Mutations in a minibinder against a sigma factor domain protein

The target was RNA polymerase sigma factor 70 region 4 type 2 domain-containing protein.

Target sequence: MPLDKKRLKRYRGNKSRLKRIDQKITELCSREVEVVSGKVVGSSEDFPYIEVRTSVQMYDPEENDNLNKQIRRKEAERLALWKEVHEVEEYIENIPDPEIKEIFELSFVEGKKQQEIAEQLHIDRSYVSKKINSYLKDSHFSQK

Starting binder sequence: QTLQQLEKELKQYNKKQRQLIKIRRKLYKNGSSRKAILAMFKIKQNNEQQYDKLMEKYKKAKKQ

Backbone model:
Amino acid sequence: MPLDKKRLKRYRGNKSRLKRIDQKITELCSREVEVVSGKVVGSSEDFPYIEVRTSVQMYDPEENDNLNKQIRRKEAERLALWKEVHEVEEYIENIPDPEIKEIFELSFVEGKKQQEIAEQLHIDRSYVSKKINSYLKDSHFSQK
Amino acid sequence: QTLQQLEKELKQYNKKQRQLIKIRRKLYKNGSSRKAILAMFKIKQNNEQQYDKLMEKYKKAKKQ
Repeated sequence: MPLDKKRLKRYRGNKSRLKRIDQKITELCSREVEVVSGKVVGSSEDFPYIEVRTSVQMYDPEENDNLNKQIRRKEAERLALWKEVHEVEEYIENIPDPEIKEIFELSFVEGKKQQEIAEQLHIDRSYVSKKINSYLKDSHFSQK
Repeated sequence: QTLQQLEKELKQYNKKQRQLIKIRRKLYKNGSSRKAILAMFKIKQNNEQQYDKLMEKYKKAKKQ
């Protein structure tokens, strides 16, 4: 599916959503970790990071099954979103013209308005818009 | 296969799932290739299929 301006504009929101999905997965995983006093430090190379405790309250495997399926669904959702984000990142990284690449980075990765980009690069705002639209049209033509 | 044996195997799946999530996070942090990330997801899917079969066995054994 060819990359279009809508997918580029969604990049920042999708990047933020990836972070929220990761936070949810971490929260779901922590529900299965038992807190064990006096065992925590010195057993992990992830010191001083978040430790995963290995004891989980698993008295009912069917309730645990529901939790595991929630984690599974979120992991699958994350992969689908990552694919969309990764395609945008590769597209921008592979722009050969450094001026156009900087315009795309400022616009879609940093989220700057076209007026801000024009001021930063000392060019007309209409030039920013023209370069974005023209490059997207040329990319679609070349893929044919 | 006893309920106790099935519960022990289900607990081992939890450890595997958590380990695979840790590995996935390292792959993204290290900027691993799309191919490596997709291969990791296939391993996760295979483990999920094995878990689903084990959970079916548990539910059957619990009915008896």

All structures and outcomes were computed, by comparing predicted interfaces, and none was measured.

In round 1, the binder mutations R25->F + Y28->M + E48->K lowered predicted affinity. F25 lost arginine's hydrogen bonds to target D22 and T26, while M28 still lay against target R78 and W82 without bonding to R78. K48 replaced a salt bridge to target R72 with a pairing of positive charges. Any of these changes could have contributed.

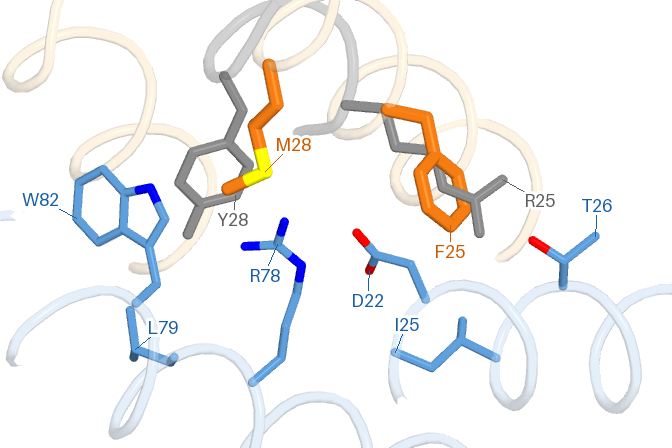
Y28->M and R25->F near target D22, T26, R78 and W82, with old side chains gray, new ones orange and target residues blue. Only one of the repeated predictions is pictured each time, with dashes for its possible hydrogen bonds; the text goes by what most predictions agree on, which may be fewer bonds.

In round 2, K44->L, placed in the starting design, left predicted binding about where it was. Leucine gave up a salt bridge to target E75 and found no stable replacement contact, suggesting that this bridge from the binder's second helix was dispensable. The mutation was not kept.

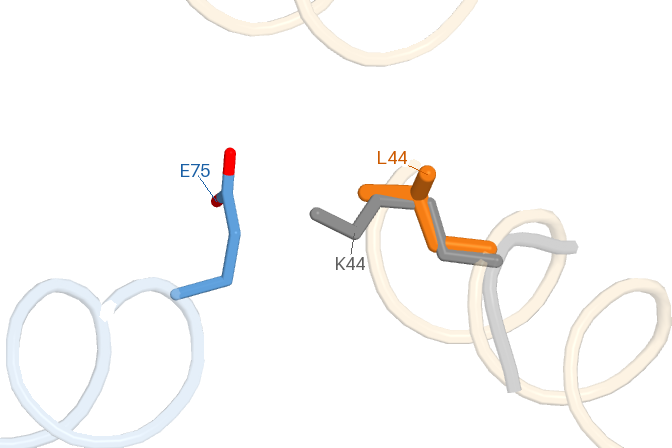
K44->L beside target E75.

Round 3 compared E7->D + Y13->F + E48->K with the starting design, and the variant was predicted to bind far more weakly. Binder E7 had rested against target P61, Y13 had only grazed the target, and E48 had paired with target R72. The variant could not be placed reliably, so repulsion between K48 and that arginine was only a possible cause.

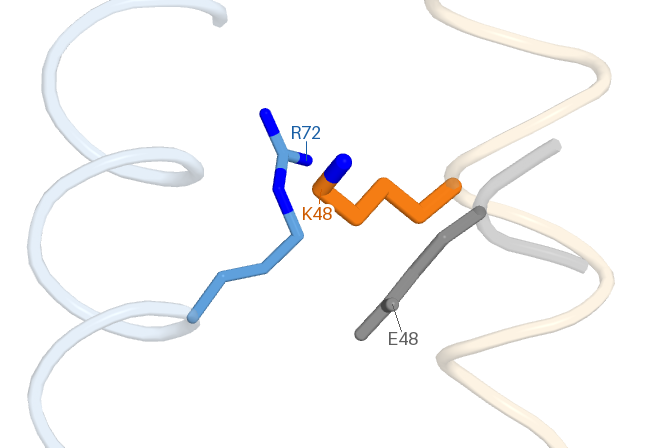
E48->K beside target R72.

In round 4, L38->M made little difference to predicted affinity. Methionine preserved leucine's contact with target L79 and also reached K83, while binder R18 lost its salt bridge to target E32. The starting design remained the current lead.

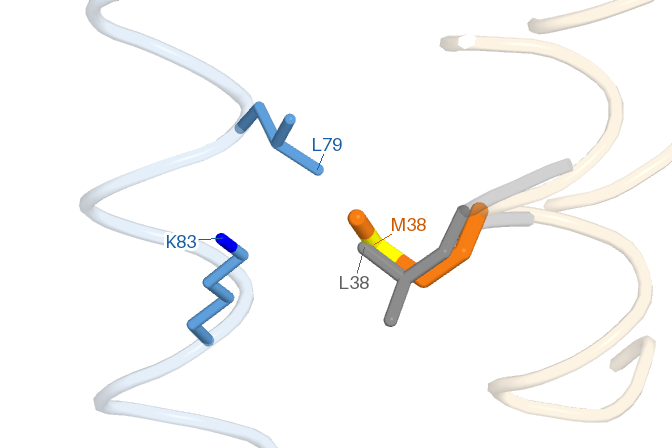
L38->M with target L79 and K83.

In round 5, Q17->K + R34->K + E48->F shifted predicted binding favorably. Where Q17 had made only glancing contact, K17 formed a salt bridge with target E32, a hydrogen bond with N68 and a contact with I71. Binder K34 stayed on target W82, reached H86 and no longer crowded the positive K83. Binder F48 traded the salt bridge to target R72 for a backbone hydrogen bond and still lay against that arginine, whose flat charged group can suit an aromatic ring. No mutation could be credited alone, and all three were carried forward as the current lead.

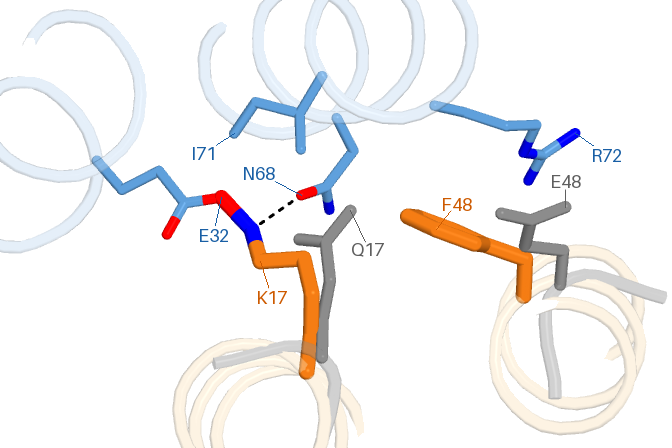
Q17->K and E48->F with target E32, N68, I71 and R72.

Round 6 set R24->K + Y51->I + D52->P against the current lead, and modelled binding was far weaker. The original residues had formed salt bridges to target D22, E75 and R72 and hydrogen bonds to D65 and N68. No dependable arrangement emerged for the variant. Proline may have disrupted the second helix, and isoleucine lacked tyrosine's hydroxyl group.

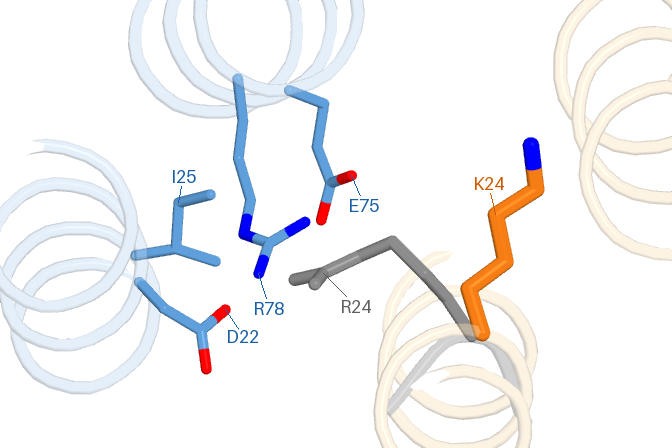
R24->K near target D22, E75 and R78, with the variant superimposed on the earlier design's pose.

In round 7, K11->D + I37->L + F41->Y left the binder with about the same expected affinity. D11 added hydrogen bonds with target V35 and Y59, L37 maintained contact with target W82, and Y41 bonded to target R78 but left A76. Losses elsewhere, including binder L38's contact with target L79, may have offset the gains. None of the mutations was kept.

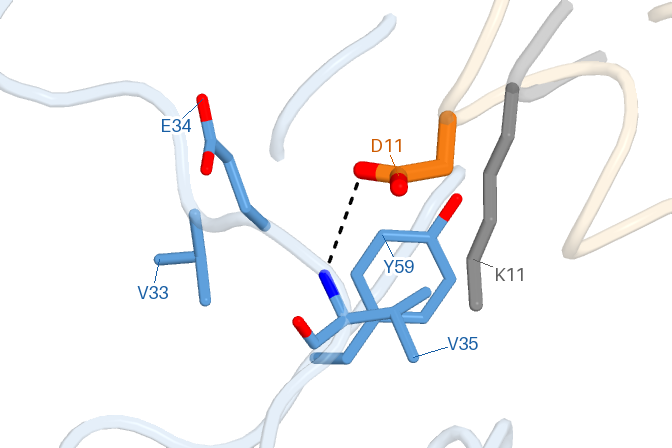
K11->D with target V33, E34, V35 and Y59.

In round 8, E7->T + K11->V + I21->H moved predicted binding in an unfavorable direction. T7 and V11 both touched target Y59, but position 7 lost target P61. H21 gained a hydrogen bond to target T26, while binder L38 and F41 lost contacts with target L79 and A76, respectively. The new polar contact may not have made up for the lost packing.

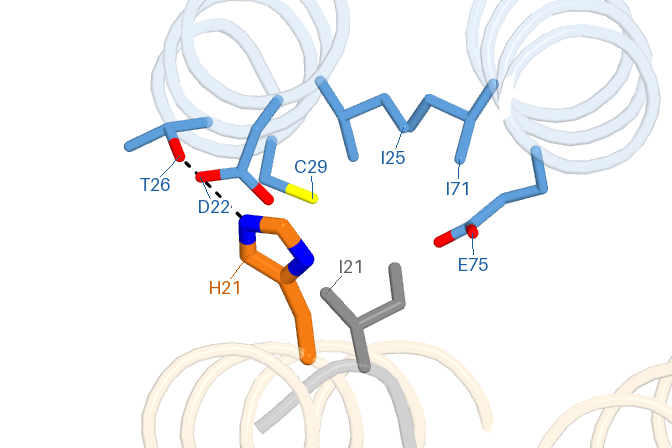
I21->H with target I25, T26 and C29.

In round 9, the R25->W variant was predicted to bind more weakly than the current lead. Arginine had formed a salt bridge with target D22 and hydrogen bonds with its backbone and with T26, whereas tryptophan merely leaned on D22. Consistent with the phenylalanine in round 1, an aromatic ring seemed a poor substitute for a positively charged hydrogen bond donor.

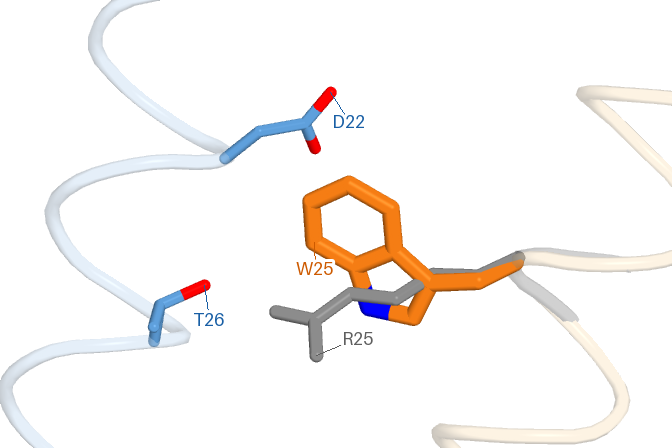
R25->W near target D22 and T26, with the old binder superimposed on the new pose.

In round 10, N14->Q reduced computed affinity. Asparagine had hydrogen bonded to target N64 and N68, and glutamine retained only N68. Nearby, binder K17 lost contact with target I71. The extra methylene group probably fitted this polar site less well.

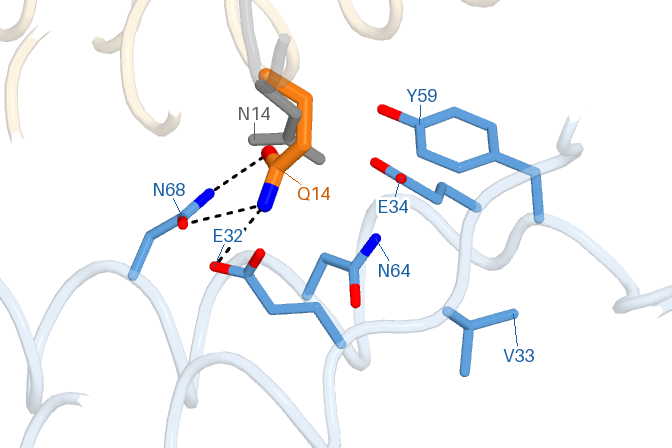
N14->Q with target E32, N64 and N68.

In round 11, introducing I37->P + Y51->F + K62->L caused a large unfavorable shift in predicted binding. The variant had no reliable placement from which to read contacts. Plausible causes were a helical proline where I37 had met target W82, loss of the hydroxyl that had bonded to target D65 and N68, and removal of a salt bridge to target E62.

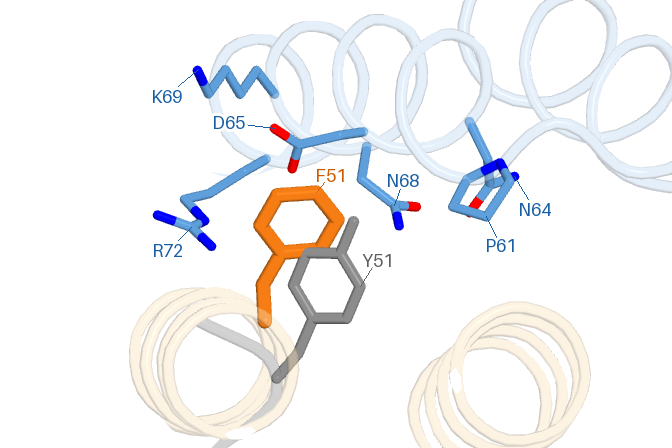
Y51->F near target D65 and N68, with the variant superimposed on the earlier design's pose.

Round 12 compared E7->D alone with the current lead, and predicted binding was weaker. Glutamate had spanned target Y59 and P61, but aspartate reached only Y59. Because the charge was unchanged, side chain length appeared to matter, in keeping with the same lost contact when threonine stood here.

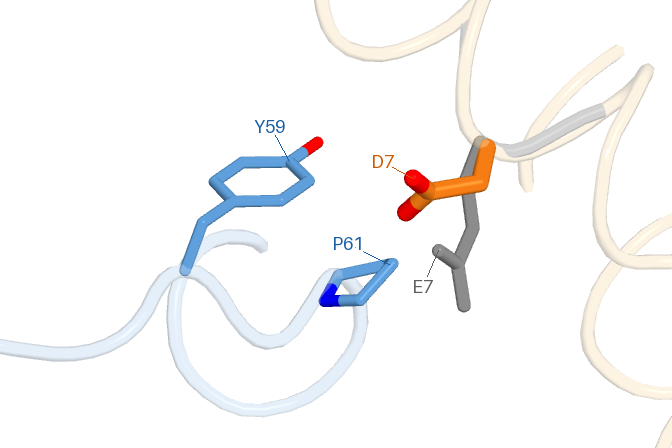
E7->D with target Y59 and P61.

In round 13, F48->L loosened the binder's predicted hold on the target. Leucine still touched target R72, but the backbone hydrogen bond to it disappeared, as did binder F41's contact with target A76. The site appeared to prefer a broad aromatic face to a smaller aliphatic group.

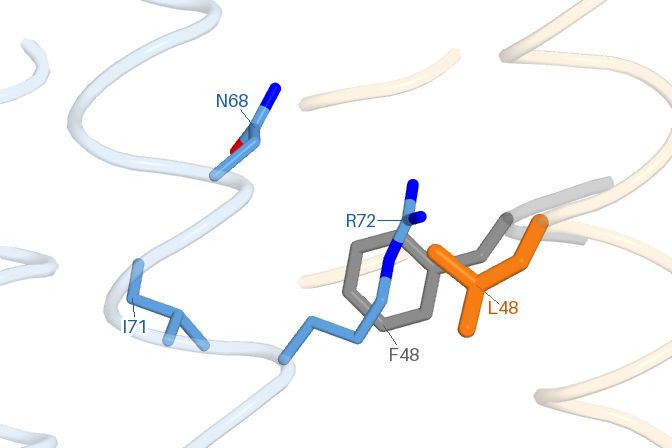
F48->L with target N68, I71 and R72.

In round 14, E7->P + K44->D + M55->F shifted modelled binding sharply downward. P7 lost target P61 and may have strained the first helix, while F55 kept methionine's contacts with target P61, E62 and D65. D44 put a negative charge beside target E75, and binder R24 and R25 both lost their salt bridges to target D22. Since leucine had been tolerated at position 44, any harm there more likely came from repulsion than from the missing lysine.

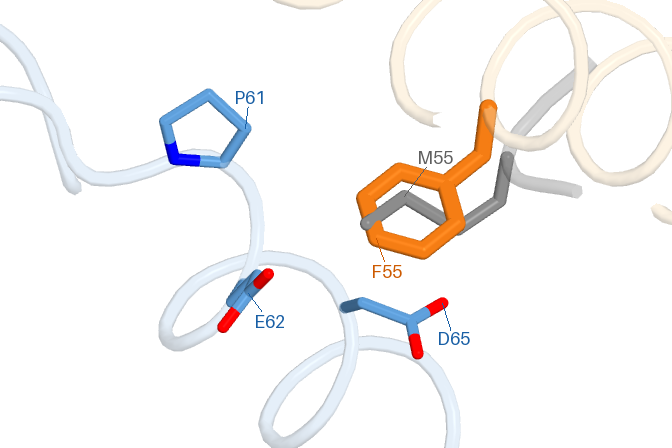
M55->F with target P61, E62 and D65.

In round 15, the Y28->D variant and the current lead were predicted to bind about equally. Tyrosine had rested against target R78 and W82, whereas aspartate formed a salt bridge with R78. Charge pairing apparently compensated for the lost packing, but the mutation was not carried forward.

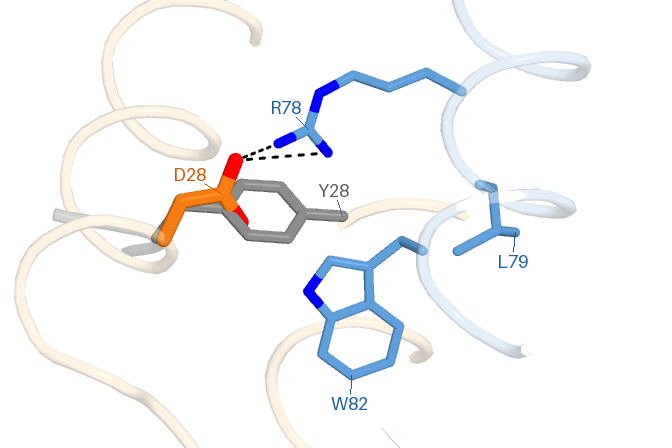
Y28->D with target R78, L79 and W82.

In round 16, Y28->I + F41->L + Y51->K greatly reduced predicted affinity. The mutations removed three aromatic rings that had covered target R78 and W82, A76 and L79, and D65 and N68, respectively. The variant's position on the target was too uncertain to show which loss mattered most.

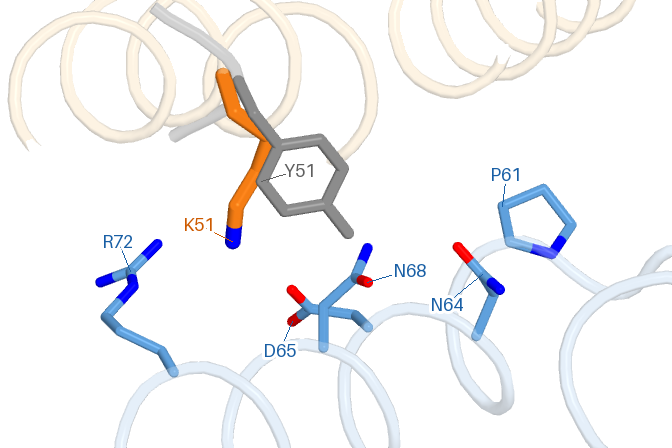
Y51->K near target D65, N68 and R72, with the variant superimposed on the earlier design's pose.

In round 17, I37->R, placed in the current lead, shifted predicted binding strongly for the worse. Arginine touched target W82 as isoleucine had, so the local contact did not explain the result. Elsewhere, binder L38 lost target L79, and binder R25 lost its bonds to target D22. A long, charged side chain here may have disturbed how the helices sat on the target.

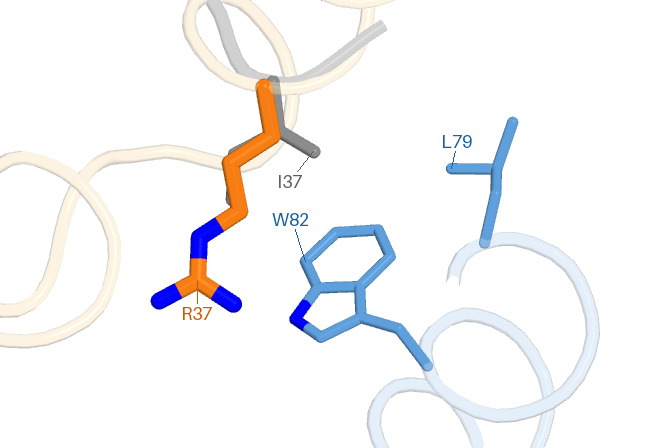
I37->R with target L79 and W82.

Round 18 set N14->S against the current lead, and the variant was predicted to bind more tightly. Serine kept the hydrogen bonds to target N64 and N68 and added one to E32. Binder K11 gained contact with target V36, and binder R18 with target C29 and V33, although binder K62 lost its salt bridge to target E62. Taken with the glutamine result, this suggested that a smaller polar residue let the first helix settle closer. The mutation was kept.

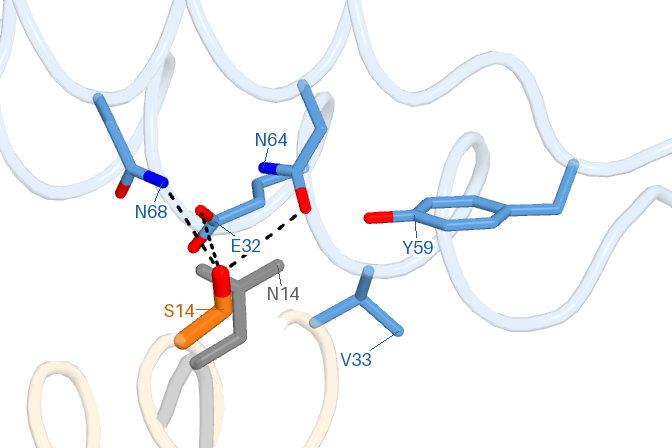
N14->S with target E32, V33, N64 and N68.

The best design overall carried N14->S + Q17->K + R34->K + E48->F. It had a confidently modelled interface and was predicted to bind better than the starting design.

Final binder sequence: QTLQQLEKELKQYSKKKRQLIKIRRKLYKNGSSKKAILAMFKIKQNNFQQYDKLMEKYKKAKKQ

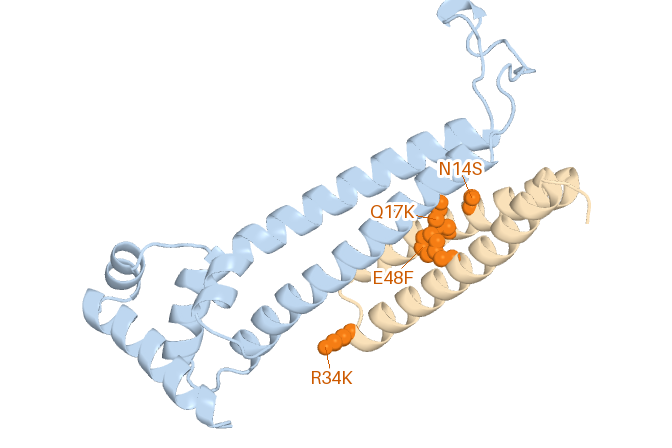
The final complex, with the target pale blue, the binder pale orange and side chains that differ from the start shown as orange spheres.

Overall, the predictions favored a first helix that met the target's acidic and polar residues with well-sized partners. Single mutations supported a small hydrogen bonding residue at binder position 14, facing target E32, N64 and N68; arginine at 25, facing target D22 and T26; and glutamate over aspartate at 7, facing target Y59 and P61. On the second helix, they supported a nonpolar residue at 37 against target W82 and an aromatic ring at 48 against target R72. Binder K17 and K34 were favored only as part of a group. Binder Y51 also appeared important, although it was never replaced alone.

Binder positions 28, 38 and 44 were more tolerant, accepting aspartate, methionine and leucine, respectively, with little predicted change. The predictions disfavored a longer side chain at 14, aromatic residues at 25 and arginine at 37. On the weaker evidence of combined mutations, they also favored keeping proline out of both helices and avoiding like charges opposite target R72 and E75.